# Tuning a minibinder against a Nocardioides immunity protein

The starting design is a helical minibinder of 84 residues: SPLEKIKELAKRFEEVIERRRKKIGDYAALVAEYKALVEELAREAEENPEEFIKAAREVLEKFDLDEEFRARLEKYIRIAERAQ

Its target is a contact-dependent growth inhibition immunity protein from Nocardioides: MEAELLRQLMAAYFHEDFQDVYGGVWETIDAFVADDPAESVLLPDEIAAVLAEFPTEEATAGYVISLGCCYQPQPNDGGYRGWLAEIARRVSSAVGGARPV

Binder helix 4 runs along the target's Q8, A12 and Y13, forming salt bridges with nearby charged residues. Helix 2 rests on target D17, D20 and V21, while helix 1 reaches the loop holding target H15 and D17.

All structures and binding effects here come from evaluating computer models, not from measurements. Each variant mutates the template, the best binder so far, and is compared with it.

## K75->R and R78->Q

Problem: On helix 4, K75 rests on target Y13, and R78 pairs with target E4 and E39. Are K75->R and R78->Q predicted to improve binding, or are they a liability?

Solution: They are a predicted liability. The variant has no reliable pose. Losing R78's charge may hurt, but the two mutations can't be separated.

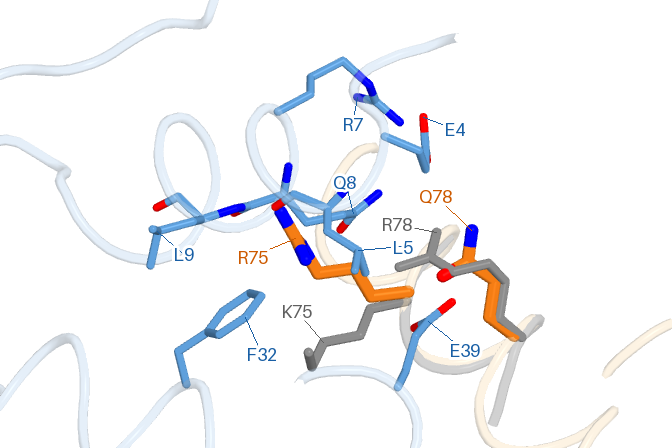
K75->R and R78->Q on the template's pose near target E4, Q8 and E39, with old side chains gray, new ones orange and target residues blue. These views use one predicted model apiece and draw its polar contacts as dashes; only those that persist from model to model count as bonds in the text.

## K75->M

Problem: K75->M puts an uncharged chain in place of the lysine against target Y13. Should we expect tighter or looser binding?

Solution: Looser, by prediction. Methionine keeps much of lysine's reach, but no dependable pose emerges to explain the loss.

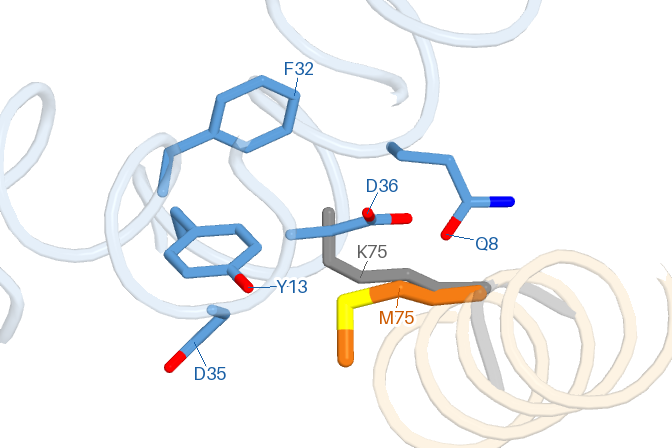
K75->M overlaid on the template's pose near target Q8, Y13 and F32.

## R21->A and R72->Y

Problem: R21 on helix 1 grazes target E16. R72 on helix 4 contacts target A12, Y13, Y22 and D35. Do R21->A and R72->Y leave predicted binding unchanged?

Solution: No, it goes down. Two positive charges leave an acidic interface, a possible cause, though the pose is too uncertain to tell.

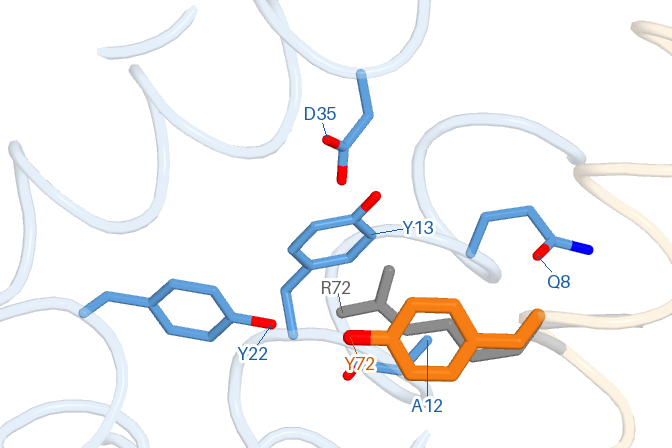
R72->Y on the template's pose near target A12, Y13, Y22 and D35.

## R20->I and E68->V

Problem: R20 on helix 1 forms a salt bridge with target D17. Both it and E68 on helix 4 touch target H15. Which way does predicted binding move with R20->I and E68->V?

Solution: Downward, again without a trustworthy pose. Two hydrophobic replacements may be a poor match for this polar loop.

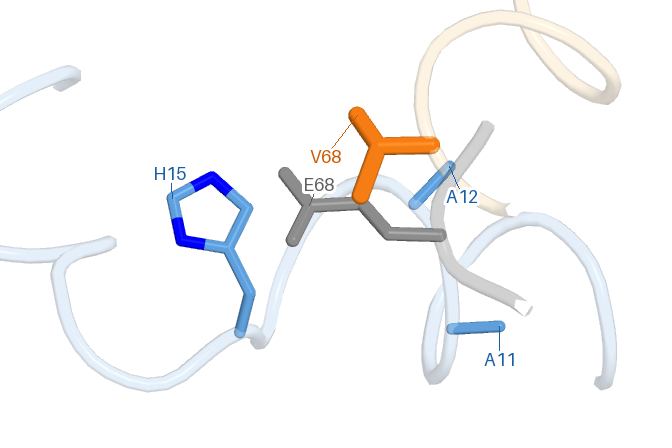
E68->V near target A11, A12 and H15.

## V31->I

Problem: V31 on helix 2 packs against target V21. True or false: with V31->I, the design is predicted to bind less well than the template.

Solution: False; it is predicted to bind far better. I31 touches target D17 and D20 as well as V21, and binder K23 gains a salt bridge with target D17. The extra carbon probably fills spare room, outweighing the hydrogen bonds that binder Y34 and A71 lose. This variant becomes the template.

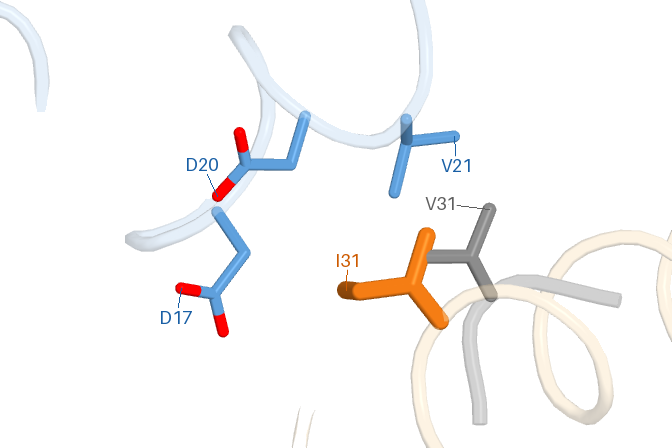
V31->I beside target D17, D20 and V21.

## E68->R and R72->F

Problem: In this template, E68 touches target H15 and sits near the like-charged target E16. R72 packs on target A12 and Y13, hydrogen-bonding to the A12 backbone and Y22. Do E68->R and R72->F help or hurt predicted binding?

Solution: They hurt it. R68 pairs with target E16, but binder R20 loses its own bridge there. F72 keeps the packing without the hydrogen bonds. Either mutation could be responsible.

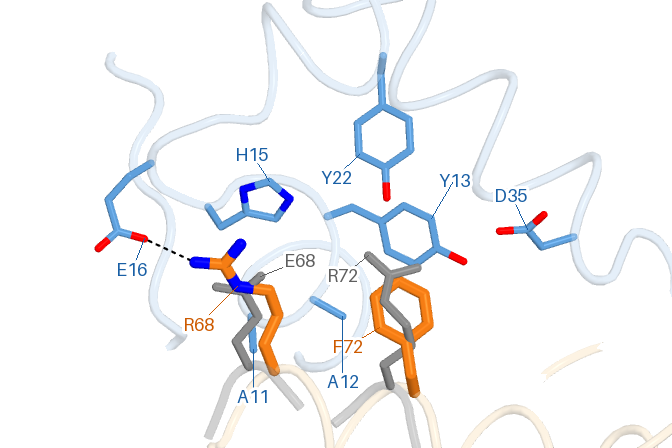
E68->R and R72->F among target A12, Y13, H15 and E16.

## E74->H and R78->D

Problem: On helix 4, E74 pairs with target R7 while lying near target E4, and R78 pairs with target E39. Is the E74->H, R78->D variant predicted to hold more tightly or more loosely?

Solution: More loosely. H74 only brushes target Q8. D78 hydrogen-bonds to that glutamine but puts a negative charge beside target E39. Trading two salt bridges for a repulsion is the likely cost.

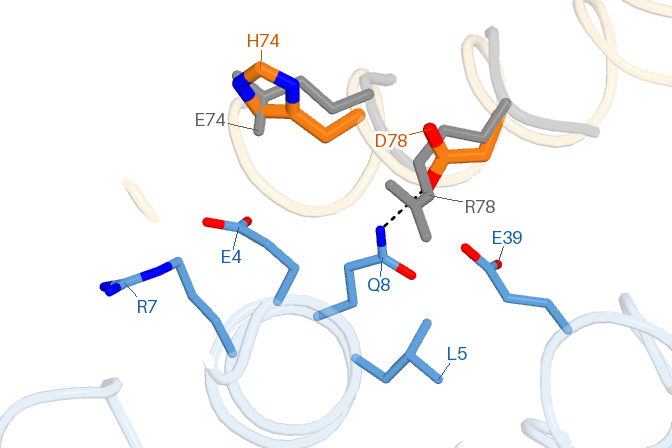
E74->H and R78->D near target R7, Q8 and E39.

## E68->S and K75->Y

Problem: E68 lies against target H15, and K75 now nestles among target Q8, Y13 and F32. Does predicted binding stay the same with E68->S and K75->Y?

Solution: No, it falls sharply. S68 hydrogen-bonds to the backbone of target A11, and Y75 extends its reach to target L5 and D36. Binder R20 and K23, however, lose their salt bridges to the loop. Perhaps the added contacts come at the expense of overall fit.

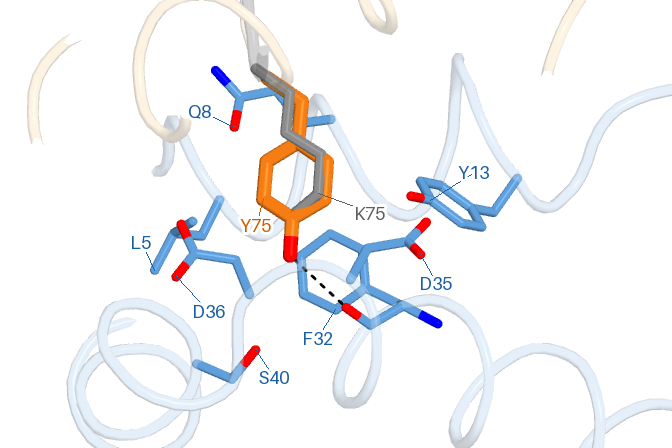
K75->Y among target L5, Q8, Y13, F32 and D36.

## E68->R

Problem: Alone, E68->R reverses the charge beside target H15 and E16. In which direction does predicted binding go?

Solution: Down. R68 forms a salt bridge with target E16, but binder R20 loses its bridge to that residue, and K23 its bridge to target D17. The new pairing seems to replace existing ones rather than add to them.

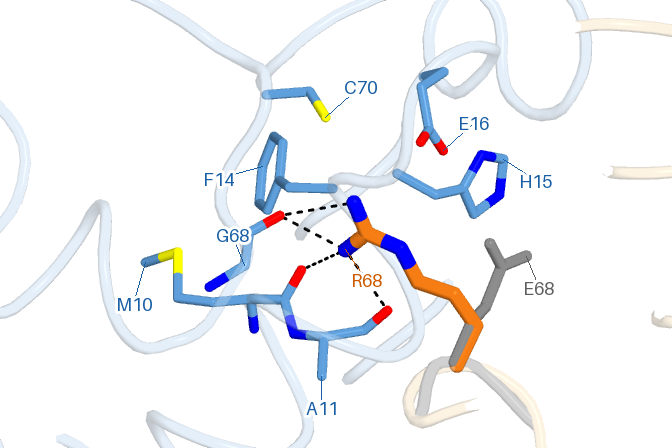
E68->R beside target H15 and E16.

## K35->Y and K75->Q

Problem: K35 on helix 2 packs against target V21 and hydrogen-bonds to its backbone. K75 touches target Q8, Y13 and F32. True or false: K35->Y with K75->Q weakens predicted binding.

Solution: True, and by a lot. Y35 swaps the backbone bond for one to target Y22. Q75 hydrogen-bonds to target Y13 but no longer packs against it or F32. Poorer packing may contribute, as may removing two positive charges.

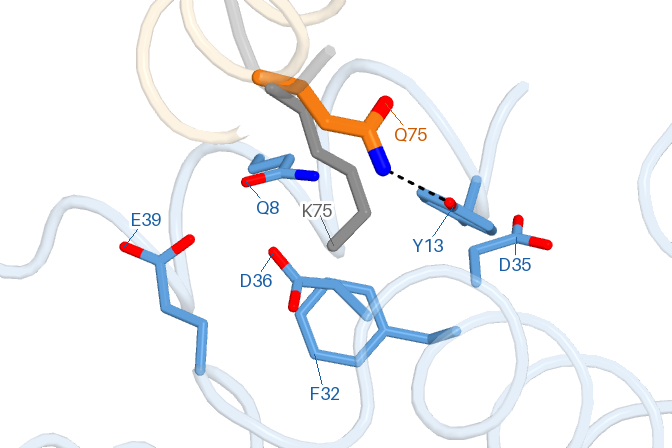
K75->Q near target Q8, Y13 and F32.

## Y34->I and E74->R

Problem: Y34 on helix 2 leans on target H15 and V21, and E74 pairs with target R7. Are Y34->I and E74->R a predicted gain or a liability?

Solution: A large predicted liability. I34 makes no lasting contact, R74 faces the equally positive target R7, and the binder shifts, pulling its Y27 off target D17. Lost aromatic packing and charge repulsion are both plausible causes.

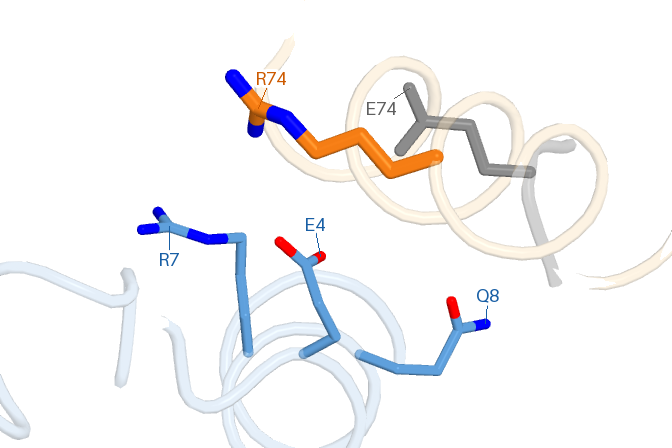
E74->R near target E4, R7 and Q8.

## R72->F

Problem: R72 packs on target A12 and Y13, with hydrogen bonds to target A12 and Y22. With R72->F alone, is predicted binding tighter or looser?

Solution: Neither; it is about the same. F72 keeps the packing and drops the hydrogen bonds, suggesting that covering this patch matters more than bonding to it. The template keeps R72.

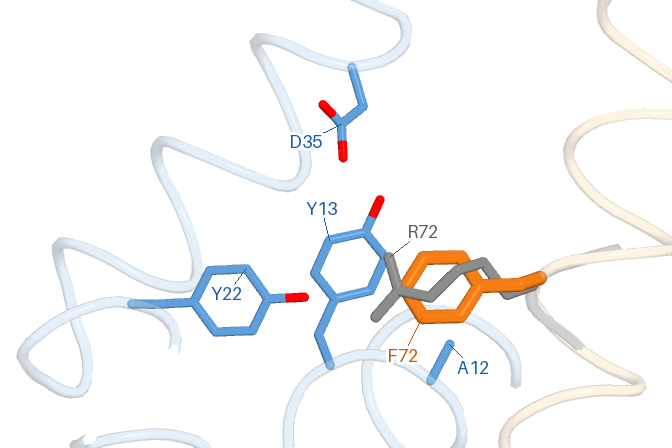
R72->F against target A12 and Y13, near Y22.

## E68->R and K75->I

Problem: E68 sits by target H15 and E16, and K75 by target Q8, Y13 and F32. Do E68->R and K75->I leave predicted binding unchanged?

Solution: No, it goes up. R68 pairs with target E16 and now also hydrogen-bonds to the backbones of target A11 and G68. I75 packs on target Q8 and Y13, and binder Y34 regains its bond to the target A12 backbone. R20 and K23 lose the same bridges as with E68->R alone.

Since that single mutation fared worse, I75 makes the difference here, perhaps by seating helix 4 so that R68 reaches the target backbone. K75->I is never tested alone. Both mutations join V31->I in the template.

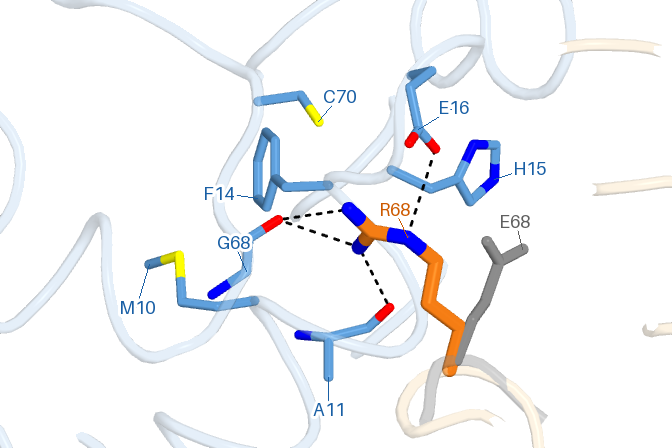
E68->R among target A11, H15, E16 and G68.

## R21->A and E74->L

Problem: R21 now forms a salt bridge with target E16. E74 pairs with target R7 and hydrogen-bonds to target Q8. Where do R21->A and E74->L take predicted binding?

Solution: Downward. A21 has no stable contact, and L74 just skims target Q8. Each removes a salt bridge, so both may contribute.

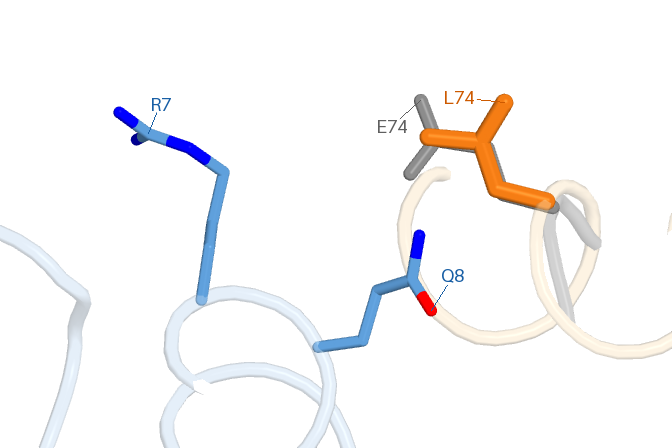
E74->L near target R7 and Q8.

## R21->Q

Problem: R21->Q keeps a polar side chain but removes the charge paired with target E16. True or false: the variant is predicted to bind less well.

Solution: True, predicted binding weakens. Q21 makes no persistent contact, and binder R68 also loses its hold on target A11 and E16. Polarity alone appears insufficient.

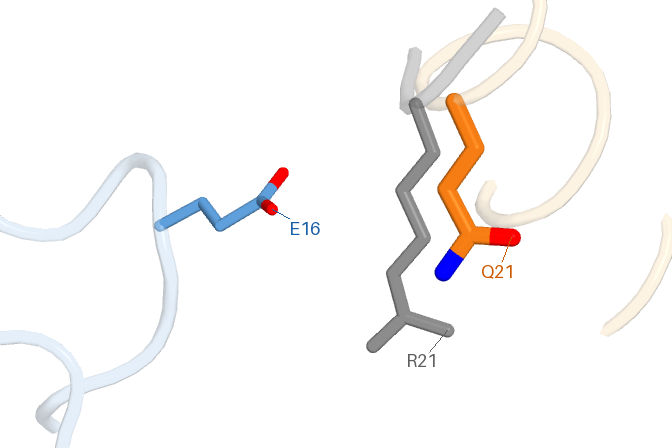
R21->Q near target E16.

## R21->I

Problem: R21->I replaces the same partner of target E16 with a branched hydrophobe. Does that improve predicted binding or harm it?

Solution: It harms it. I21 finds no steady partner, and binder R68 loses both backbone hydrogen bonds. Every replacement tried at 21 points to a need for arginine's reach and charge.

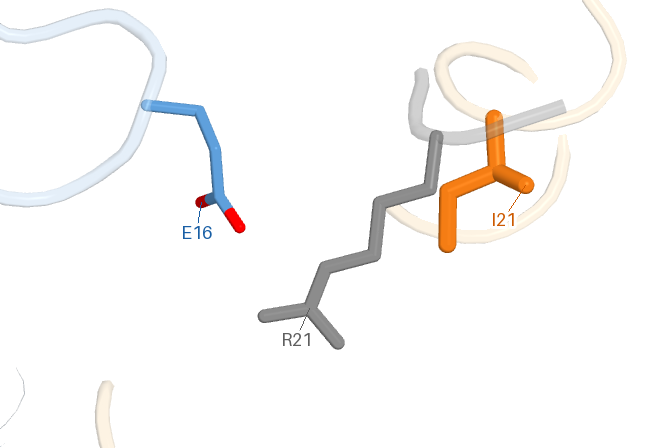
R21->I near target E16.

## A71->N and Y76->T

Problem: On helix 4, A71 fits against target Q8 and A12, while Y76 lightly touches target D35. Do A71->N and Y76->T tighten or loosen predicted binding?

Solution: They loosen it greatly. N71 packs on target A11 and A12, and T76 has no regular contact. Binder Y27 lets go of target D17, and Y34 loses its backbone bond. Asparagine may crowd a tight spot, or losing tyrosine may unsettle the binder's own packing.

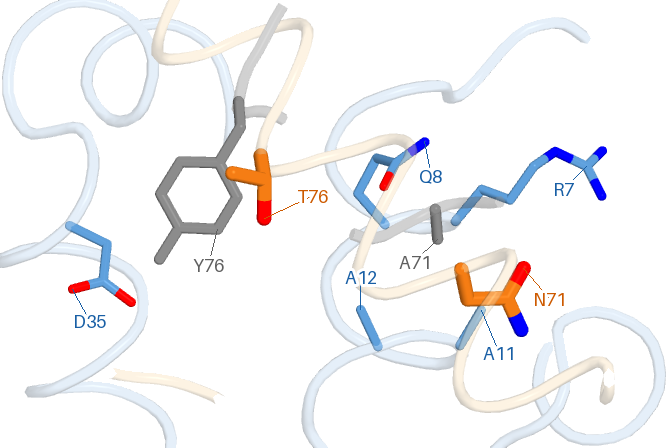
A71->N and Y76->T with target Q8, A11, A12 and D35.

## The final design

The best design carries V31->I, E68->R and K75->I. It has a confidently modelled interface and is predicted to bind far better than the start.

Its sequence is: SPLEKIKELAKRFEEVIERRRKKIGDYAALIAEYKALVEELAREAEENPEEFIKAAREVLEKFDLDERFRARLEIYIRIAERAQ

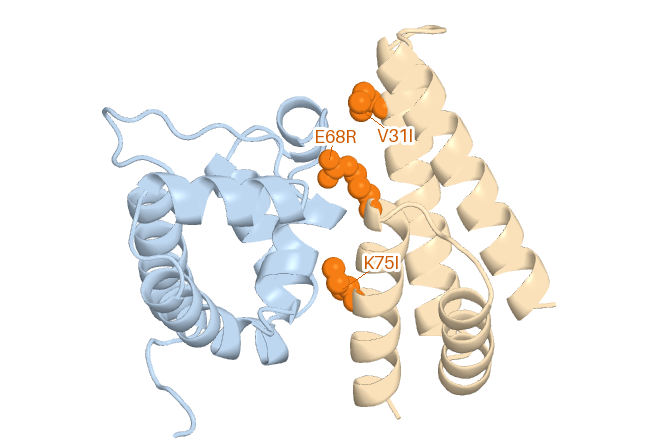
The final complex, with the target pale blue, the binder pale orange and the mutated side chains as orange spheres.

## What this target wants

The predictions favor close packing by helices 2 and 4. Isoleucine at binder position 31, against target D17, D20 and V21, gives the clearest single gain, alongside the retained Y27, Y34 and K35. On helix 4, they favor I75 against target Q8 and Y13 together with R68 reaching the target backbone. Position 72 can cover target A12 and Y13 with either arginine or phenylalanine.

Around that packing, the models favor complementary charges: binder R20 and R21 at target D17 and E16, R78 and R82 at target D36 and E39, and E74 at target R7.

They argue against neutralizing R21, introducing R68 alone, or putting methionine at 75. Like charges facing each other, a larger residue at 71, and replacing Y34 or Y76 also look risky, though that evidence comes only from paired mutations.